Student: The target is a STAS/SEC14 domain-containing protein from Alphaproteobacteria.

Target sequence: MPLHWIIDSRTRLVAVTAEGDFTRTDLEAYLRAVDGGGAVAWRKLFDARHGRPAMGQDDMLAVSVLFRGYHQRGPVGALALVVTDAQAERVSRALGVLASADRSMRIFDDLDKARRWIESVPA

Starting nanobody, numbered sequentially: QVKLEESGGGSVQTGGSLRLTCAASGRTSYILLTGWFRQAPGKEREFVSGISRSGSFIGYADSVKGRFTISRDNAKNTVDLQMNSLKPEDTAIYYCAATNIFTRKLPIEIFDYWGQGTQVTVSS

A model of the two together, with the target as the first chain:
């Protein structure tokens, strides 16, 4: 519910928007949808500016294990992540912890710049 | 904007040690990777070492593995390069660089912010 996603096979892009508090369970549902749609290797555009993670340290660790599992199964596509200035420090630190494989990730404060970048990354 | 300022360069004899510090200021919350590059006279700028914002990912060039150690202090917004067992081949200008892109390969092309450089000279 707080995460809305579109899996677009024409462009091989997963677009995600967060609105409100989202939990570990919400992220797990998103990851299952991406996996079930065959889009794990696709480019991702994640707009988190209006979202708020309702996750503690144990939840973040559990999510990192899930991401590691996907990386072990094959390539995981590039990520463009859009955040506010207030979110930037926490997100930048979390991305470093969650990144366990060769994957391009970039953080932005502007959705249009993020979209331009992720669309320039090979599908 | 991000500003990077290197310090700690200087002259040492072969086998000596130096510690370089890169201090970051400005909009640093968006930096995902910080790295050290070096340029010897007449050569291209080359990768030395890099570190992610959390410190969980660290990379080294093969030529410096086991001799150099990269670390970060998030409270001070600094990234240090401890250089031990220095050789004349390590003589170069050392540059700090930063990016809001994460990759494990650390190609020079992803780094958008650069310091002015600090000279390291290793004499025989």

Tutor: Every structure and outcome here reflects how a prediction model sees the interface, and none is a laboratory measurement.

Student: What happens with the binder's asparagine 100 to alanine, in CDR3?

Tutor: Predicted affinity falls. Asn100 hydrogen-bonds to the target's Arg106 and pairs with the backbone of Ile107, on a strand. Alanine has no polar side chain, but the mutant cannot be placed reliably, so the cause is uncertain.

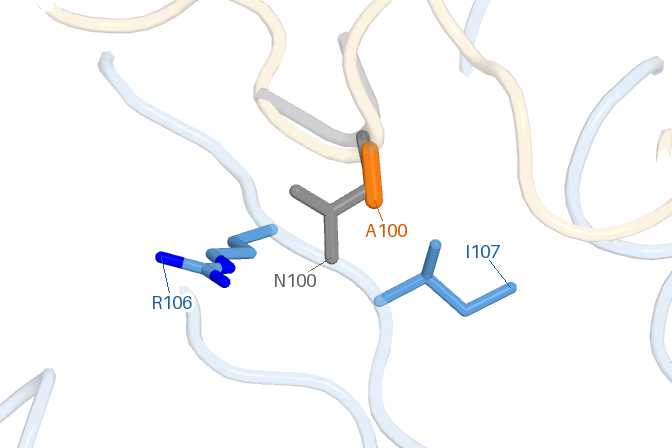
Asparagine 100 to alanine near Arg106 and Ile107, with the old side chain gray, the new one orange and target residues blue. Throughout, dashed lines are the polar contacts of just the one model drawn; the text goes by what most predictions agree on, which may be fewer bonds.

Student: And arginine 53 to valine, in CDR2, with asparagine 100 to phenylalanine?

Tutor: Predicted binding is reduced. Arg53 makes a salt bridge with the target's Glu89, so two polar residues at the interface become hydrophobic. No dependable binding arrangement emerges, and neither swap can be singled out.

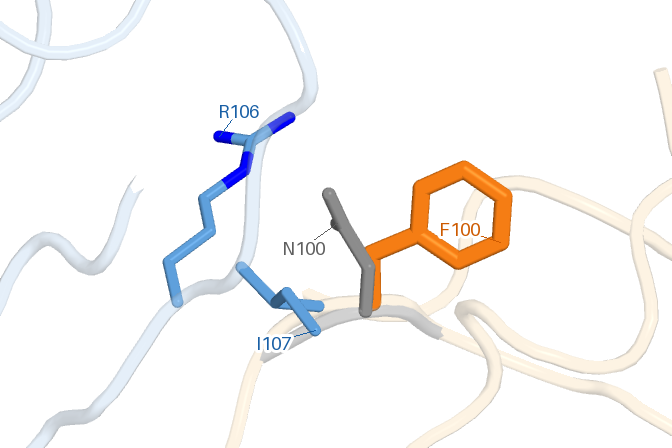
Asparagine 100 to phenylalanine, laid onto the earlier design's pose near Arg106 and Ile107.

Student: What about serine 56 to arginine, in CDR2?

Tutor: This lowers predicted affinity. Ser56 hydrogen-bonds to the backbone of the target's Gly96. Arginine may be too long for that close approach, though the mutant's position is unresolved.

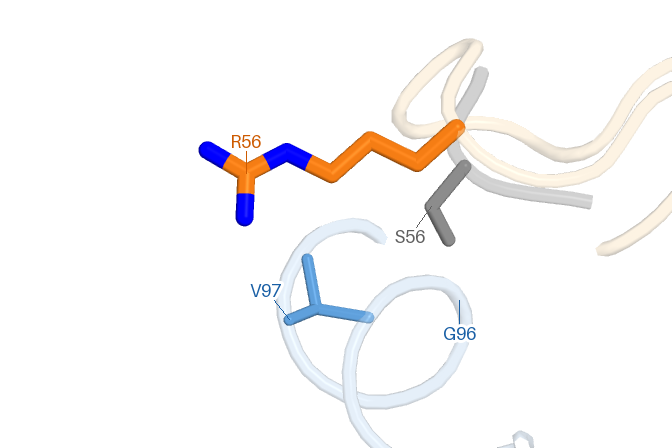
Serine 56 to arginine near Gly96 and Val97.

Student: How does serine 54 to aspartate fare, in the same loop?

Tutor: Predicted affinity rises sharply, and this mutant becomes the baseline. Ser54 only grazes the target. Asp54 pairs backbone to backbone with the target's Ser92, rests against Arg93 and Leu95, and hydrogen-bonds to the backbone of Leu95 and Gly96. A short carboxylate probably suits the backbone NH groups available in this helical stretch, outweighing a few contacts lost in CDR1 and CDR3.

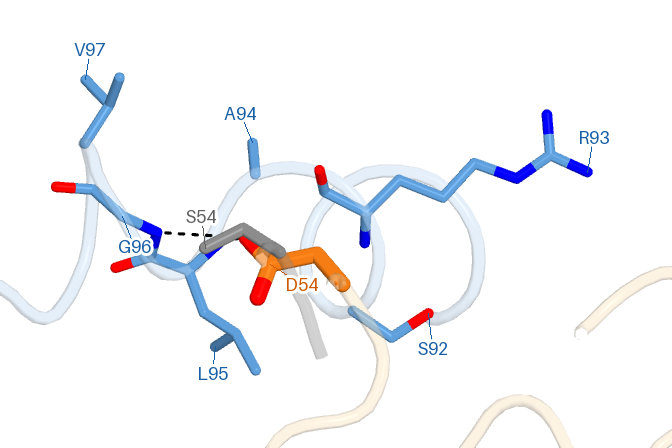
Serine 54 to aspartate beside target residues Ser92 through Val97.

Student: Next, tyrosine 30 to tryptophan, in CDR1, with isoleucine 101 to glutamate, in CDR3?

Tutor: Predicted binding is improved, so both swaps join the baseline. Like Tyr30, Trp30 covers the target's Val83, Asp85, Ala88 and Ile107 through Asp109, and hydrogen-bonds to Asp85. It gives up a hydrogen bond to Val83's backbone but reaches Thr84. Where Ile101 simply leans on the target's Arg106, Glu101 adds a salt bridge, plus a hydrogen bond to Ser104. Either the broader ring or the matching charge could be responsible.

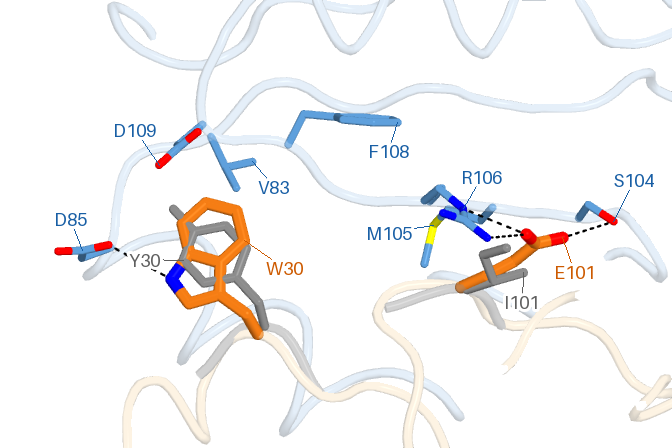
Tyrosine 30 to tryptophan and isoleucine 101 to glutamate, with Val83, Asp85, Ser104, Arg106 and Phe108.

Student: What does aspartate 112 to tyrosine do, in CDR3?

Tutor: It leaves predicted binding essentially unchanged, and the baseline stays. Asp112 forms a salt bridge with the target's Arg106, while Tyr112 makes no lasting contact. The binder's Glu101 also loses its salt bridge and hydrogen bond, though its Thr103 now touches the target's Ser104. The contacts don't explain why these losses cost so little.

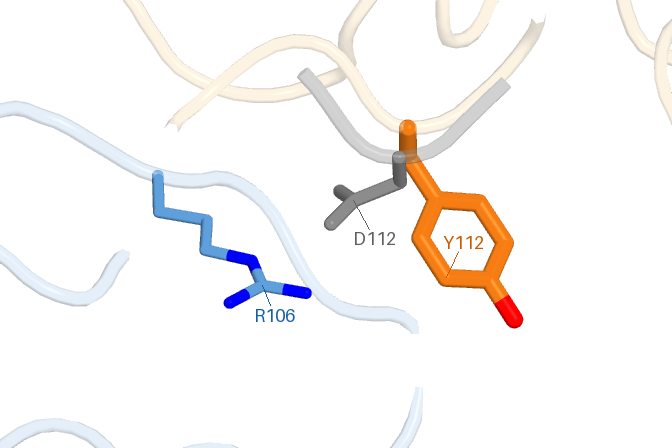
Aspartate 112 to tyrosine near Arg106.

Student: And asparagine 100 to tyrosine with aspartate 112 to lysine?

Tutor: Predicted affinity falls. Tyr100 keeps only the backbone pairing with the target's Ile107, and Lys112 loses the salt bridge to Arg106. In CDR2, hydrogen bonds to the target's Ser92 and Leu95 disappear. Ring bulk or the reversed charge may shift the binder, but their effects can't be separated.

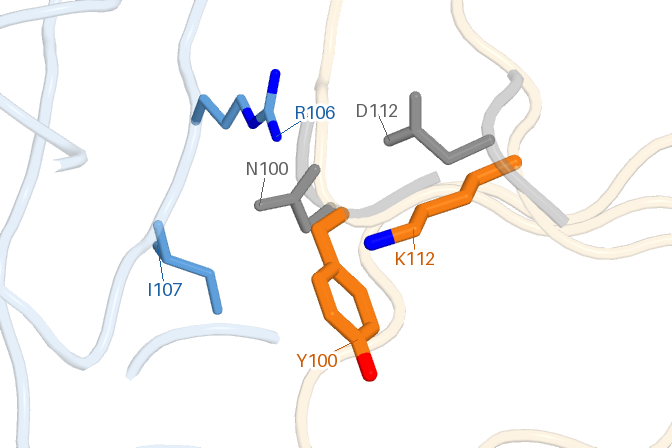
Asparagine 100 to tyrosine and aspartate 112 to lysine, near Arg106 and Ile107.

Student: What about phenylalanine 102 to isoleucine, in CDR3?

Tutor: Predicted binding is reduced. Phe102 lies against the target's Ala99 and pairs with the backbone of Met105. Ile102 keeps both contacts and adds packing against Leu95 and Met105, yet CDR2 again loses hydrogen bonds to Ser92 and Leu95. The branched side chain may gain local contact by seating the binder less favorably.

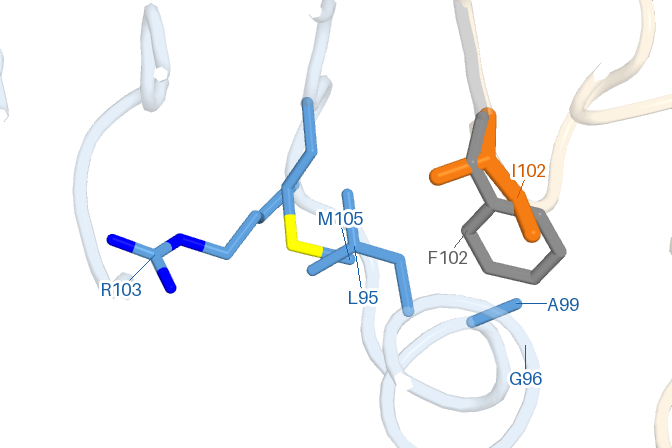
Phenylalanine 102 to isoleucine among Leu95, Gly96, Ala99, Arg103 and Met105.

Student: How about aspartate 54 to asparagine?

Tutor: Predicted affinity holds about level, so Asp54 stays. Asn54 loses the hydrogen bonds to the target's Leu95 and Gly96, bonding instead to the backbone of Ser92 and Arg93. The binder's Ser29 and Ser56 also lose hydrogen bonds. Negative charge seems optional when a similarly sized polar group can engage the backbone.

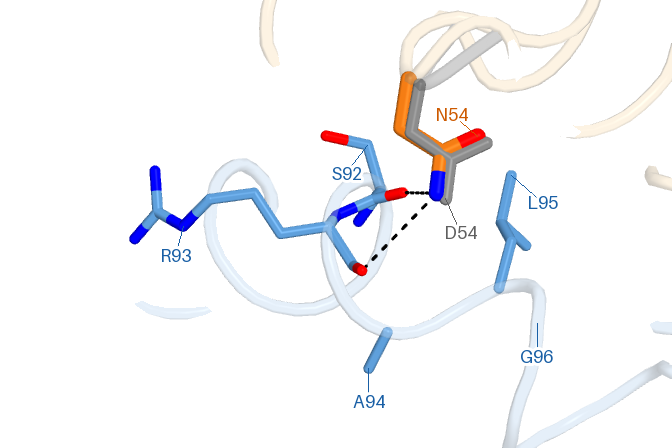
Aspartate 54 to asparagine beside Ser92 through Gly96.

Student: And tryptophan 30 to phenylalanine with asparagine 100 to tyrosine?

Tutor: Predicted affinity drops steeply. Phe30 covers most of the same patch but misses the target's Thr84 and cannot hydrogen-bond to Asp85. Tyr100 again keeps only its backbone pairing, and CDR2 loses hydrogen bonds to Ser92 and Leu95. Both swaps remove polar contacts, and either may contribute.

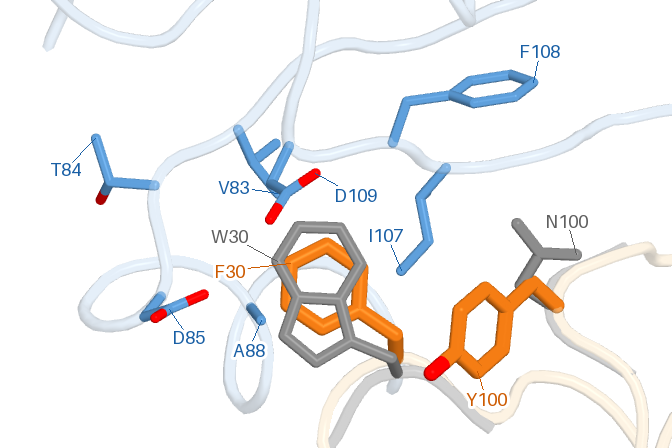
Tryptophan 30 to phenylalanine and asparagine 100 to tyrosine, with Val83, Asp85, Ala88, Ile107 and Phe108.

Student: What happens with arginine 53 to serine?

Tutor: Predicted binding is improved, making this mutant the baseline. Arg53's salt bridge to the target's Glu89 goes, as does the hydrogen bond from the binder's Ser29 to that residue. Ser53 still touches the target's Ser92 and hydrogen-bonds to its backbone. A small polar residue may fit this helix more comfortably than a long, flexible one, and exposed salt bridges often contribute little.

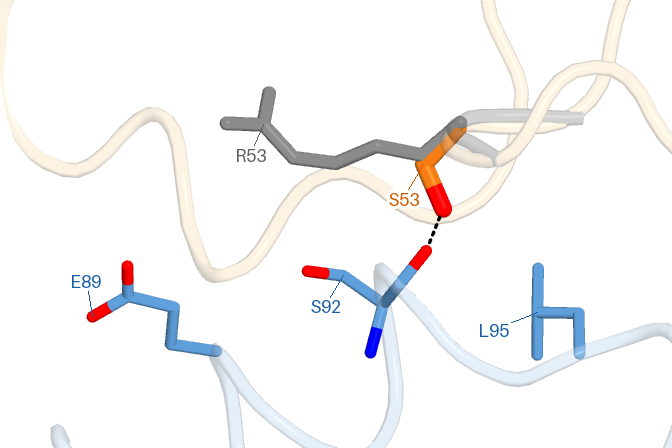
Arginine 53 to serine near Glu89, Ser92 and Leu95.

Student: And glutamate 101 to proline?

Tutor: Predicted binding is greatly reduced. Glu101 engages the target's Ser104 and Arg106, and the mutant has no trustworthy placement. Proline removes the charge and restricts the backbone, which might distort the neighboring binder residues that pair with the target's strand.

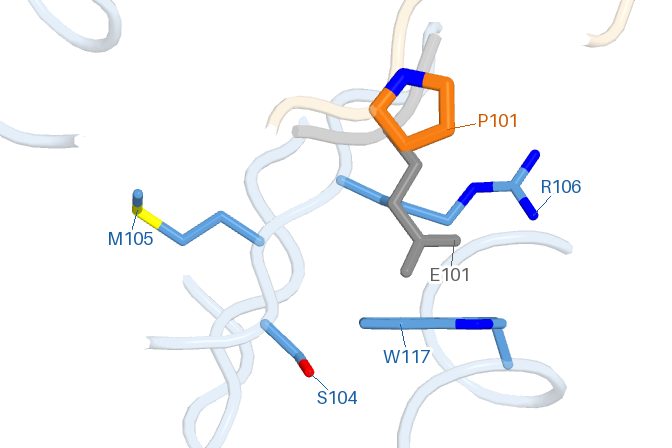
Glutamate 101 to proline near Ser104, Met105, Arg106 and Trp117.

Student: What about tryptophan 30 to valine?

Tutor: There is a large fall in predicted affinity. Tryptophan's broad packing and its hydrogen bond to the target's Asp85 give way to a faint touch on Ile107. Valine appears too small to span this patch between helix and strand.

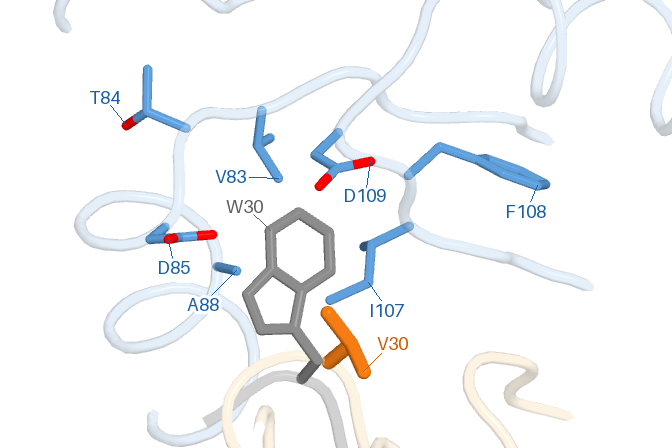
Tryptophan 30 to valine among Val83, Asp85, Ala88, Ile107 and Phe108.

Student: How does asparagine 100 to serine fare?

Tutor: Predicted binding is about unchanged, and Asn100 stays. Ser100 keeps the backbone pairing with the target's Ile107 but loses asparagine's other contacts, so those seem dispensable. Given the alanine result, a small polar residue may help maintain the loop's shape, though the contacts don't show how.

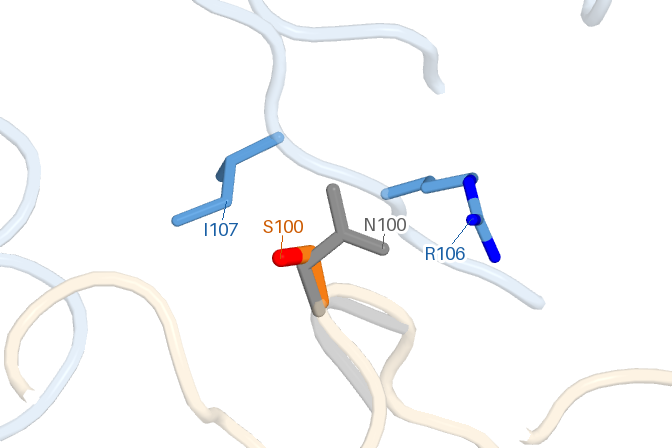
Asparagine 100 to serine near Arg106 and Ile107.

Student: And serine 29 to asparagine, in CDR1?

Tutor: Predicted affinity stays much the same, as does the baseline. Asn29 still rests on the target's Glu89 and adds hydrogen bonds to Asp85, but the binder's Arg27 loses its salt bridge to Asp85. The gain and loss may cancel.

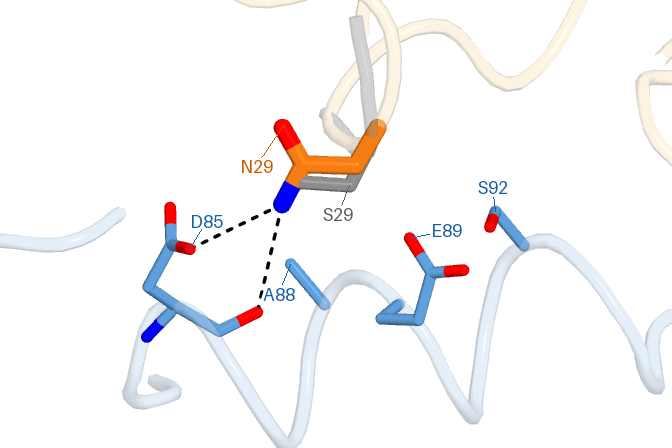
Serine 29 to asparagine near Asp85, Ala88, Glu89 and Ser92.

Student: What does aspartate 54 to valine do?

Tutor: Predicted affinity falls sharply. Val54 only touches the target's Arg93, with none of aspartate's hydrogen bonds. The binder's Ser53 also leaves Ser92, and its Leu32 leaves Leu95. A branched, nonpolar side chain apparently cannot anchor CDR2 against this backbone.

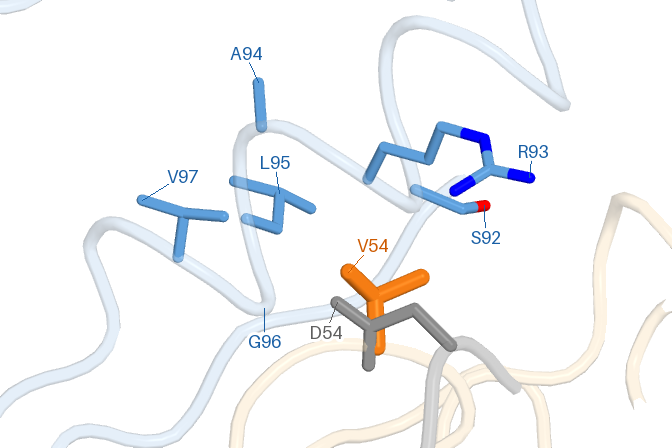
Aspartate 54 to valine beside Ser92 through Val97.

Student: Which design comes out best overall?

Tutor: The one carrying tyrosine 30 to tryptophan, arginine 53 to serine, serine 54 to aspartate and isoleucine 101 to glutamate. Its interface is modelled with confidence, and its predicted binding is greatly improved over the start.

Final sequence: QVKLEESGGGSVQTGGSLRLTCAASGRTSWILLTGWFRQAPGKEREFVSGISSDGSFIGYADSVKGRFTISRDNAKNTVDLQMNSLKPEDTAIYYCAATNEFTRKLPIEIFDYWGQGTQVTVSS

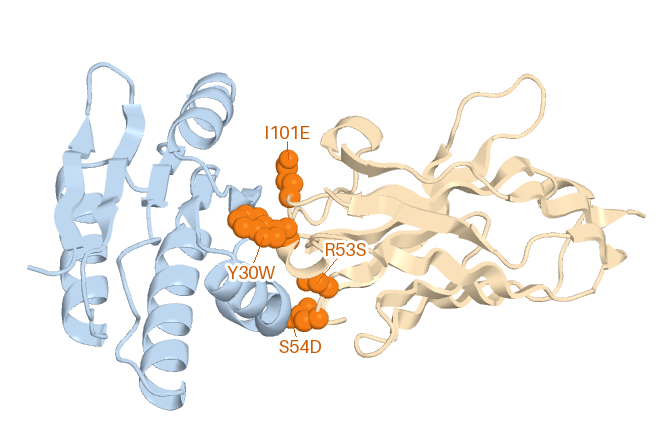
The whole final complex, with the target pale blue, the binder pale orange and side chains that differ from the start as orange spheres.

Student: So what does this target want from a binder?

Tutor: In CDR1, the predictions favor a large aromatic residue at position 30 that covers the target's Val83, Ala88, Ile107 and Phe108 and hydrogen-bonds to Asp85. In CDR2, they favor short polar side chains against the target's backbone from Ser92 to Gly96: serine at 53 and 56, and aspartate or asparagine at 54.

In CDR3, they favor backbone pairing with the target's Met105 and Ile107, with asparagine or serine at 100 and phenylalanine at 102. Glutamate at 101 complements the target's Arg106, though its benefit appears only together with Trp30. Positions 29 and 112 tolerate some change.

The predictions argue most strongly against valine at 30 or 54 and proline at 101, and also against arginine at 56, alanine at 100 and isoleucine at 102. Aromatic residues at 100 look unfavorable too, but occur only in combined swaps.